The target is an ABM domain-containing protein from Betaproteobacteria; the sequence shown may be just one domain of it. The site is a largely helical surface, bordered by strands and loops, and the binder is a 63-residue minibinder.

Target sequence: MFARVTHVQAKPEKLAEIVALYNDSVLPVLQQLQGFKSTFLLTDPASGKGMSITLWETEADRLAGDSDPALRDPIVAVMPLLAAAPVAQGFDAISLT

Starting binder: SNLADEDWNYSDEEIEAAAAFFLELGRREKAGESTAELLASVSKRRQKLFFRIVERLLSRLFQ

The predicted pose of the binder on its target:
Amino acid sequence: MFARVTHVQAKPEKLAEIVALYNDSVLPVLQQLQGFKSTFLLTDPASGKGMSITLWETEADRLAGDSDPALRDPIVAVMPLLAAAPVAQGFDAISLT
Amino acid sequence: SNLADEDWNYSDEEIEAAAAFFLELGRREKAGESTAELLASVSKRRQKLFFRIVERLLSRLFQ
Repeated sequence: MFARVTHVQAKPEKLAEIVALYNDSVLPVLQQLQGFKSTFLLTDPASGKGMSITLWETEADRLAGDSDPALRDPIVAVMPLLAAAPVAQGFDAISLT
Repeated sequence: SNLADEDWNYSDEEIEAAAAFFLELGRREKAGESTAELLASVSKRRQKLFFRIVERLLSRLFQ
């Protein structure tokens, strides 16, 4: 199993809008992609920090999902809500339970 | 690295304008509408800036 972890720094007053865009625009796209397993969005309202964790069946599925054209418009819509550039990283994900 | 901070030095106006430009462009394309008036409304220099902003964002989200 493979994870994409995305760190975002929202303008603090815009964090709720990012959560809404993620749920309404990003999640429906992810759910249609090959090998999508699950996604989590963690937030710290005091700092405006967010972290999404998206799990994929294979590394190839994660890499294809990372750059899927259907994610472009949701990502562009989030762009004005950010206070800093986002950072994304790939990981092997090992279930210990 | 410190390159990430140097690469995100656009103003809020530039970021908002870039987002609005690309979202409207995409909406017109999906609806089968002409994009010519939208493209003409933005100078080529500003279009290059908008492409650079979005390419920077997407490159940071693509590994």

All structures and binding outcomes here are computed, with no experimental support. Each candidate is made from the template, meaning the best design so far, and compared with it. Replacements are always in the binder.

Gly26, in helix 2, has no steady contact with the target. Is arginine in place of Gly26 favourable or unfavourable for predicted binding?

Prediction: Favourable. The arginine rests against target Asp73 and forms a salt bridge with it, which probably explains the gain. Binder Phe22 also meets target Val76. This candidate becomes the template.

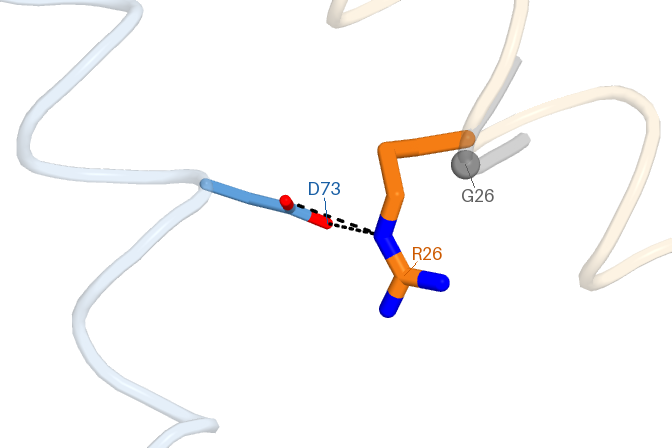
Arginine in place of Gly26 beside target Asp73, with the old residue gray, the new one orange and the target blue. Only one of the repeated predictions is pictured each time, with dashes for its possible hydrogen bonds; the text counts only contacts that most of the models share.

Ile15, in helix 2, lies against target Met79 and Pro80. Is the candidate with glutamate in place of Ile15 expected to bind more strongly or more weakly?

Prediction: Far more weakly. No reliable bound structure emerges, plausibly because a charge is costly to bury against these nonpolar residues.

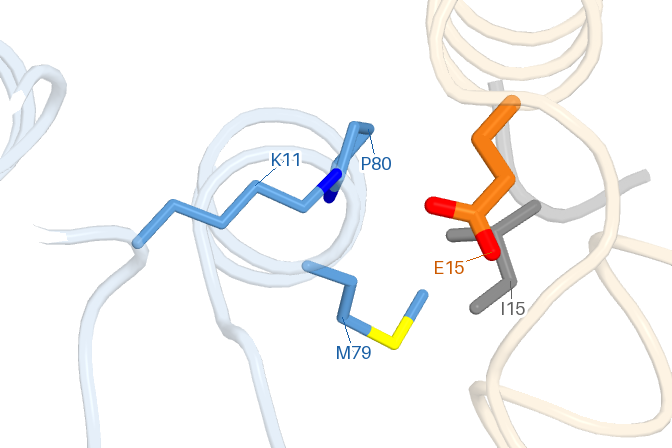
Glutamate in place of Ile15, with target Lys11, Met79 and Pro80.

Trp8, in a loop, touches target Met79, Ala84 and Ala85. Could tyrosine in place of Trp8 boost predicted affinity?

Prediction: No, it likely stays level. The smaller ring only grazes target Ala85, but new contacts from binder Leu3 and Leu58 may compensate. The template keeps tryptophan.

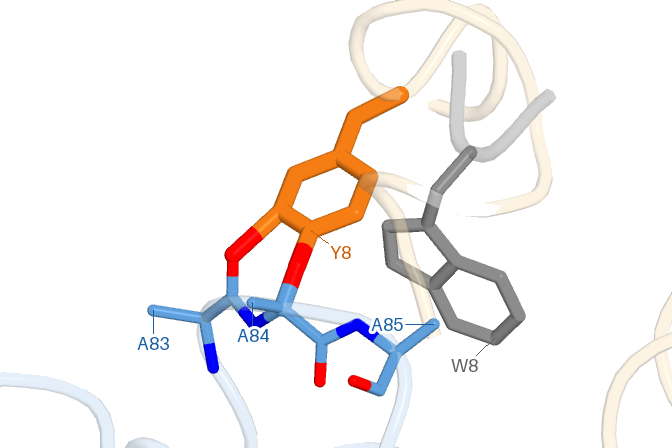
Tyrosine in place of Trp8, with target Ala83, Ala84 and Ala85.

Ala19, in helix 2, sits against target Pro80. Is arginine in place of Ala19 favourable or unfavourable for modelled binding?

Prediction: Strongly unfavourable. The binder cannot be placed with confidence. A long, charged side chain probably fits poorly where a methyl group sat.

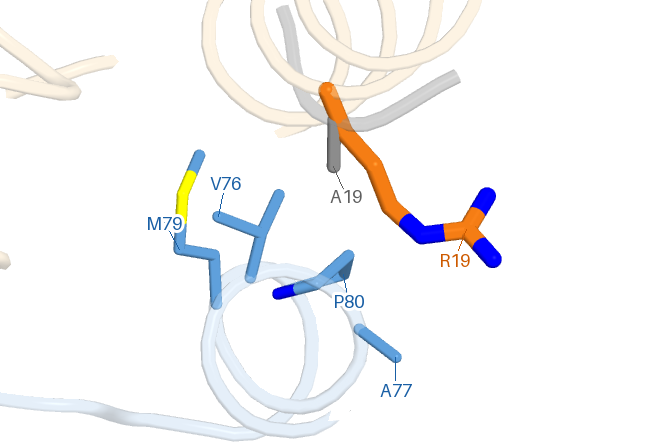
Arginine in place of Ala19, with target Val76, Ala77, Met79 and Pro80.

Gln63, at the binder's end, hydrogen-bonds to the backbone of target Ala88. Does methionine in place of Gln63 make a stronger or weaker predicted binder?

Prediction: Neither; it is about on par with the template, which stays. Methionine touches target Leu71 and makes a backbone hydrogen bond to target Arg4, apparently an even trade.

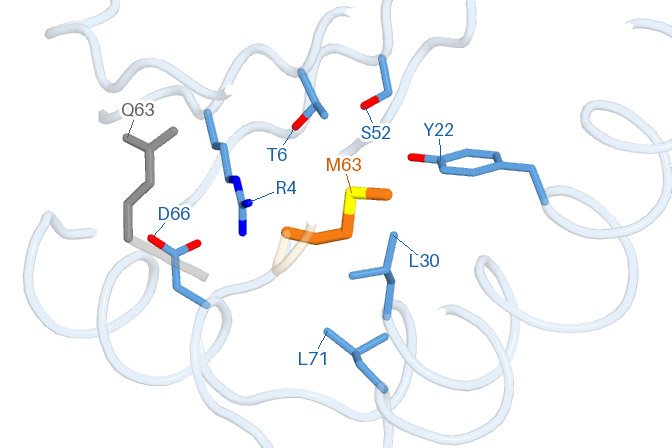
Methionine in place of Gln63, with target residues including Arg4, Thr6 and Leu71.

Leu58, in helix 4, leans on target Arg72. Could aspartate in place of Leu58 raise computed affinity?

Prediction: No, it likely reduces binding. The bound arrangement becomes uncertain. Although the charges are complementary, leucine's nonpolar contact seems more useful here.

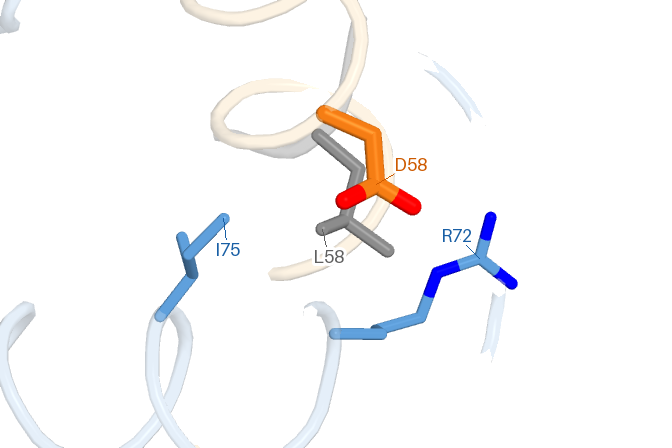
Aspartate in place of Leu58, with target Arg72 and Ile75.

In helix 2, Ala18 grazes target Met79, Ala19 meets target Pro80, and Arg26 pairs with target Asp73. Are glycine in place of Ala18 and leucine in place of both Ala19 and Arg26 together favourable or unfavourable?

Prediction: Strongly unfavourable. No dependable complex is modelled. A looser helix, crowding at position 19 and the missing salt bridge could each contribute.

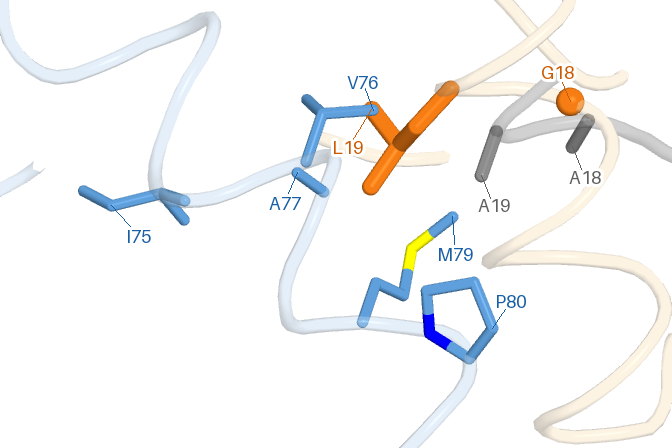
Leucine in place of Ala19 and glycine in place of Ala18, overlaid on the template's pose near target Val76, Met79 and Pro80.

Leu57, in helix 4, contacts target Ile75, Met79 and Pro86. Is predicted binding stronger or weaker with arginine in place of Leu57?

Prediction: Far weaker. The binder finds no convincing position, probably because this hydrophobic patch offers the charge no partner.

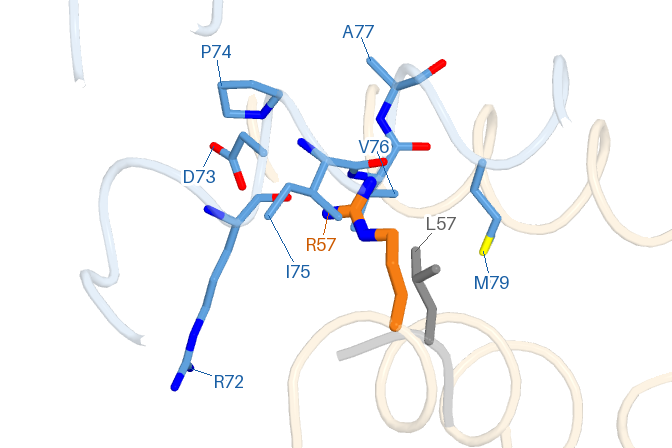
Arginine in place of Leu57, overlaid on the template's pose near target Ile75, Val76 and Met79.

Could tyrosine in place of Ala19, the helix 2 residue against target Pro80, boost modelled affinity?

Prediction: No, it likely reduces binding. The ring reaches target Val76 and Pro80, but the binder shifts, and its Leu23 loses target Asp73 and Val76. The added bulk appears to displace neighbouring contacts.

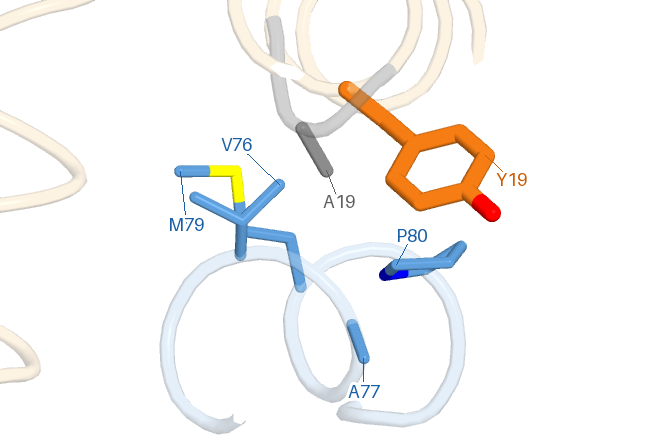
Tyrosine in place of Ala19, with target Val76, Ala77, Met79 and Pro80.

Loop residue Trp8 touches target Met79, Ala84 and Ala85, while Leu23 in helix 2 covers target Asp73, Val76 and Ala77. Leu61 in helix 4 meets target Ile75 and Pro86 and makes a backbone hydrogen bond to target Arg4. Are lysine in place of Trp8, arginine in place of Leu23 and glutamate in place of Leu61 jointly favourable or unfavourable?

Prediction: Strongly unfavourable. The complex cannot be modelled reliably. Putting charges at hydrophobic contact positions is the likely cause, though no single replacement can be blamed.

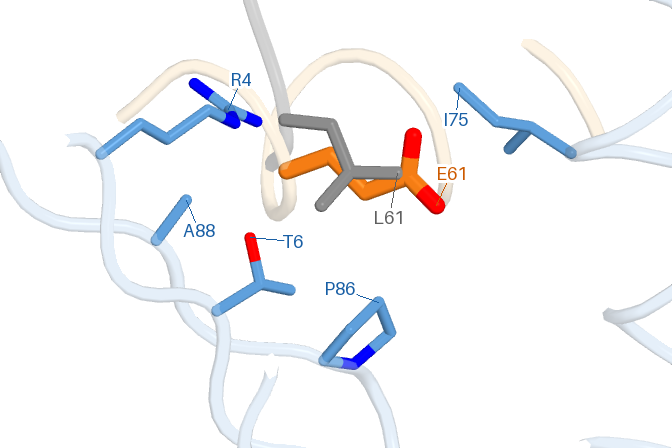
Glutamate in place of Leu61, overlaid on the template's pose near target Arg4, Ile75 and Pro86.

Arg60, in helix 4, touches target Ala85. Does tyrosine in place of Arg60 make a stronger or weaker predicted binder?

Prediction: Far stronger. Tyrosine lies against both Ala85 and Pro86 of the target, a nonpolar loop surface that probably suits a flat ring. Binder Leu58 and Leu61 gain hydrophobic contacts, although other residues lose touch with target Met79. This candidate becomes the template.

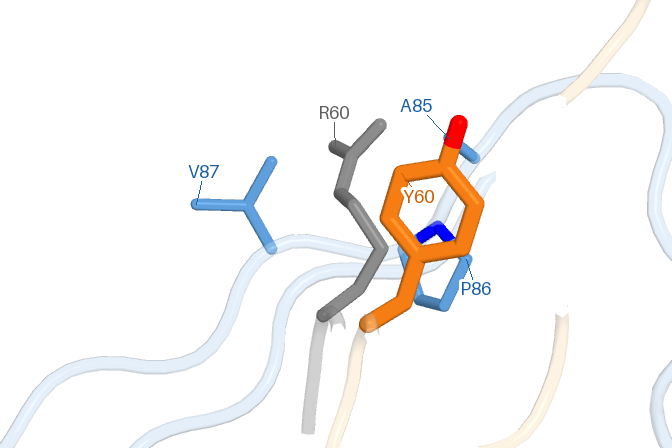
Tyrosine in place of Arg60, with target Ala85, Pro86 and Val87.

Leu58 now contacts target Arg72, Ile75 and Val76. Could proline in place of Leu58 improve predicted affinity?

Prediction: No, it likely reduces binding sharply. Proline only brushes target Arg72 and Ile75, and binder Phe62 loses target Leu71 and Arg72. Lacking a backbone amide hydrogen, proline may also distort helix 4.

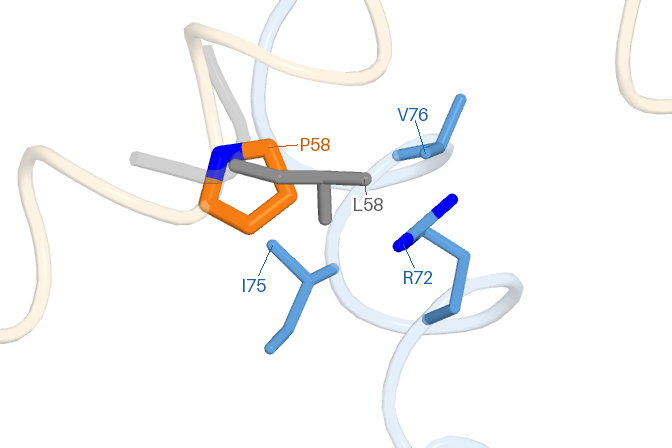
Proline in place of Leu58, with target Arg72, Ile75 and Val76.

Ala19 still rests on target Pro80. Is phenylalanine in place of Ala19 favourable or unfavourable for computed binding?

Prediction: Strongly unfavourable. No trustworthy bound structure results. Since phenylalanine is nonpolar, size is the likeliest problem shared by the replacements at this position.

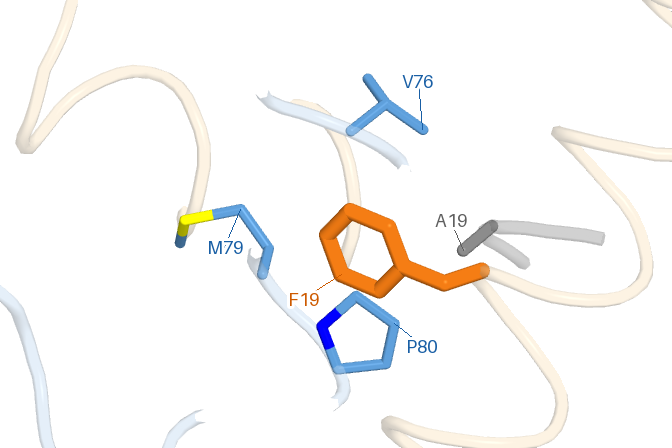
Phenylalanine in place of Ala19, with target Val76, Met79 and Pro80.

Phe22, in helix 2, touches target Asp73 and Val76. In helix 4, Leu57 meets target Met79, and Tyr60 covers target Ala85 and Pro86. Is predicted binding stronger or weaker with tyrosine in place of Phe22, glycine in place of Leu57 and phenylalanine in place of Tyr60?

Prediction: Stronger. Both rings keep their contacts, and Tyr22 adds a hydrogen bond to target Asp73, while Gly57 scarcely reaches target Met79. Binder Glu55 gains a salt bridge with target Arg72. The new polar links may explain the gain, but the replacements' effects cannot be separated. All three enter the template.

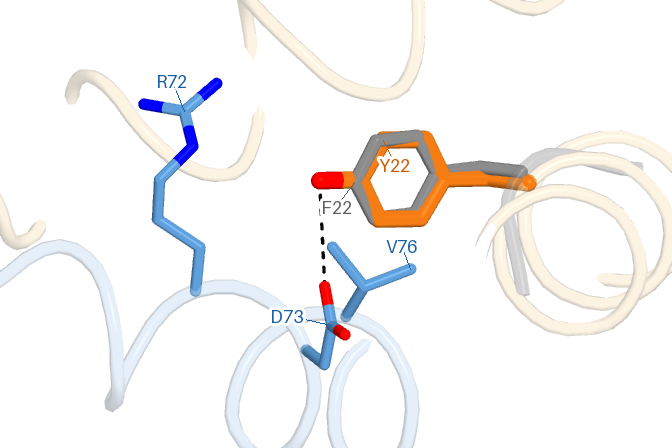
Tyrosine in place of Phe22, with target Arg72, Asp73 and Val76.

Asp5, in helix 1, has no steady target contact. Gly57 grazes target Met79, and Leu58 touches target Arg72, Ile75 and Val76. Could leucine in place of Asp5, methionine in place of Gly57 and glutamine in place of Leu58 boost expected affinity?

Prediction: No, together they likely reduce binding. Leu5 reaches a patch including target His7 and Val87, Met57 meets target Ile75, Met79 and Pro86, and Gln58 hydrogen-bonds to target Arg72. However, the binder shifts, losing Glu55's salt bridge, Leu61's hydrogen bond and position 58's contacts with target Ile75 and Val76. These losses may outweigh the additions.

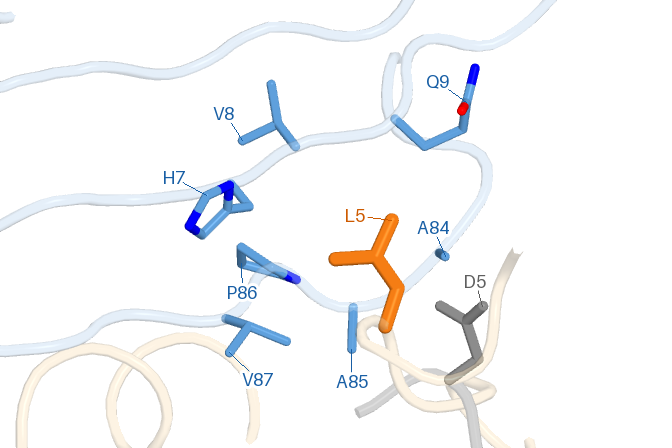
Leucine in place of Asp5, with target residues including His7, Gln9, Pro86 and Val87.

Phe60 lies against target Ala85 and Pro86. Is methionine in place of Phe60 favourable or unfavourable for predicted binding?

Prediction: Unfavourable. Methionine keeps target Ala85 but misses Pro86, as arginine did, suggesting that a ring spans this loop better than a flexible chain.

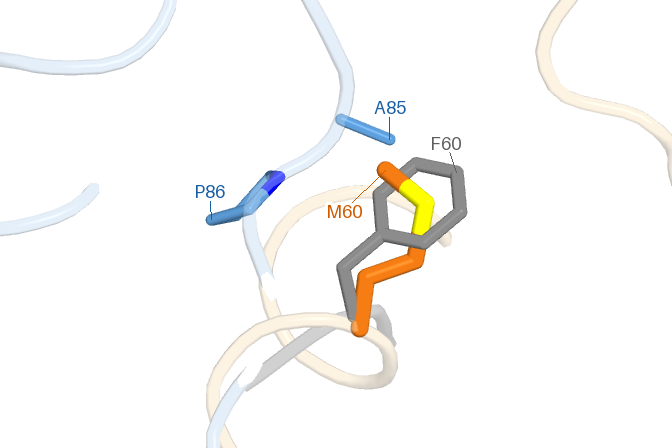
Methionine in place of Phe60, with target Ala85 and Pro86.

Ile53, in helix 4, makes only glancing contact with target Met79. Is modelled binding stronger or weaker with lysine in place of Ile53?

Prediction: Far weaker. Lysine makes no lasting target contact. So small a change in contacts does not explain the drop; isoleucine may support the binder's own fold.

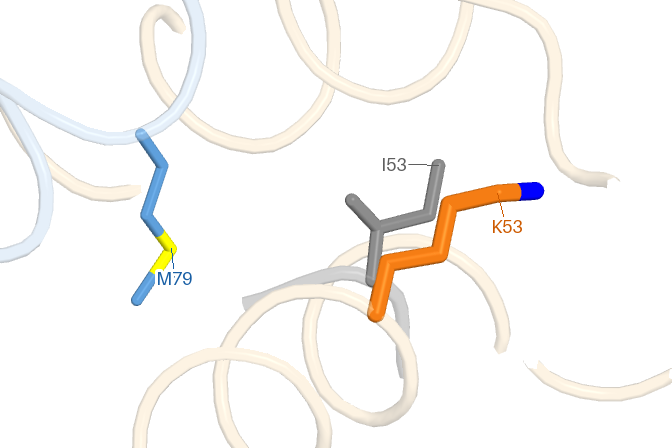
Lysine in place of Ile53, with target Met79.

The best design overall carries Tyr22, Arg26, Gly57 and Phe60. Its interface is modelled with confidence, and it is predicted to bind far better than the starting binder.

Final binder: SNLADEDWNYSDEEIEAAAAFYLELRRREKAGESTAELLASVSKRRQKLFFRIVERGLSFLFQ

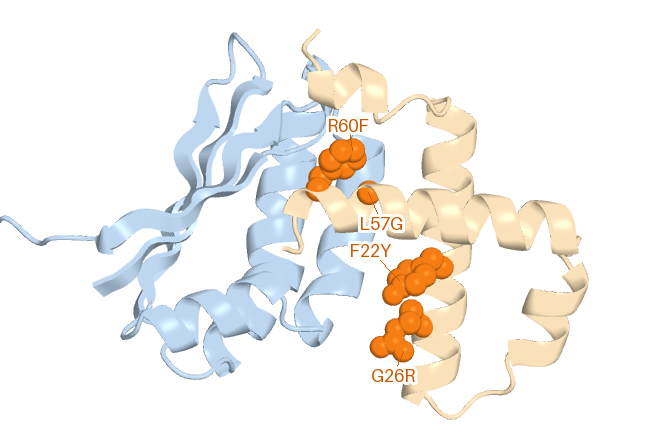
The final complex, with the target pale blue, the binder pale orange and side chains that differ from the start as orange spheres.

The predictions favour a hydrophobic face built from binder helices 2 and 4. Ile15, Leu23, Leu58 and Leu61 cover the target's nonpolar surface from Ile75 to Pro80, with a small alanine at position 19 against target Pro80. Position 60 does best with an aromatic ring across target Ala85 and Pro86. Polar groups appear useful where they complement this face: Arg26, Lys30 and Tyr22 engage target Asp73, Glu55 pairs with target Arg72, and Asp12 with target Lys11.

The predictions argue against bulk at position 19, glutamate at 15, lysine at 53, and aspartate or proline at 58. Position 57 accepts glycine, at least alongside the accompanying replacements, but fares poorly with arginine. Added contacts are best sought where they leave the existing fit undisturbed.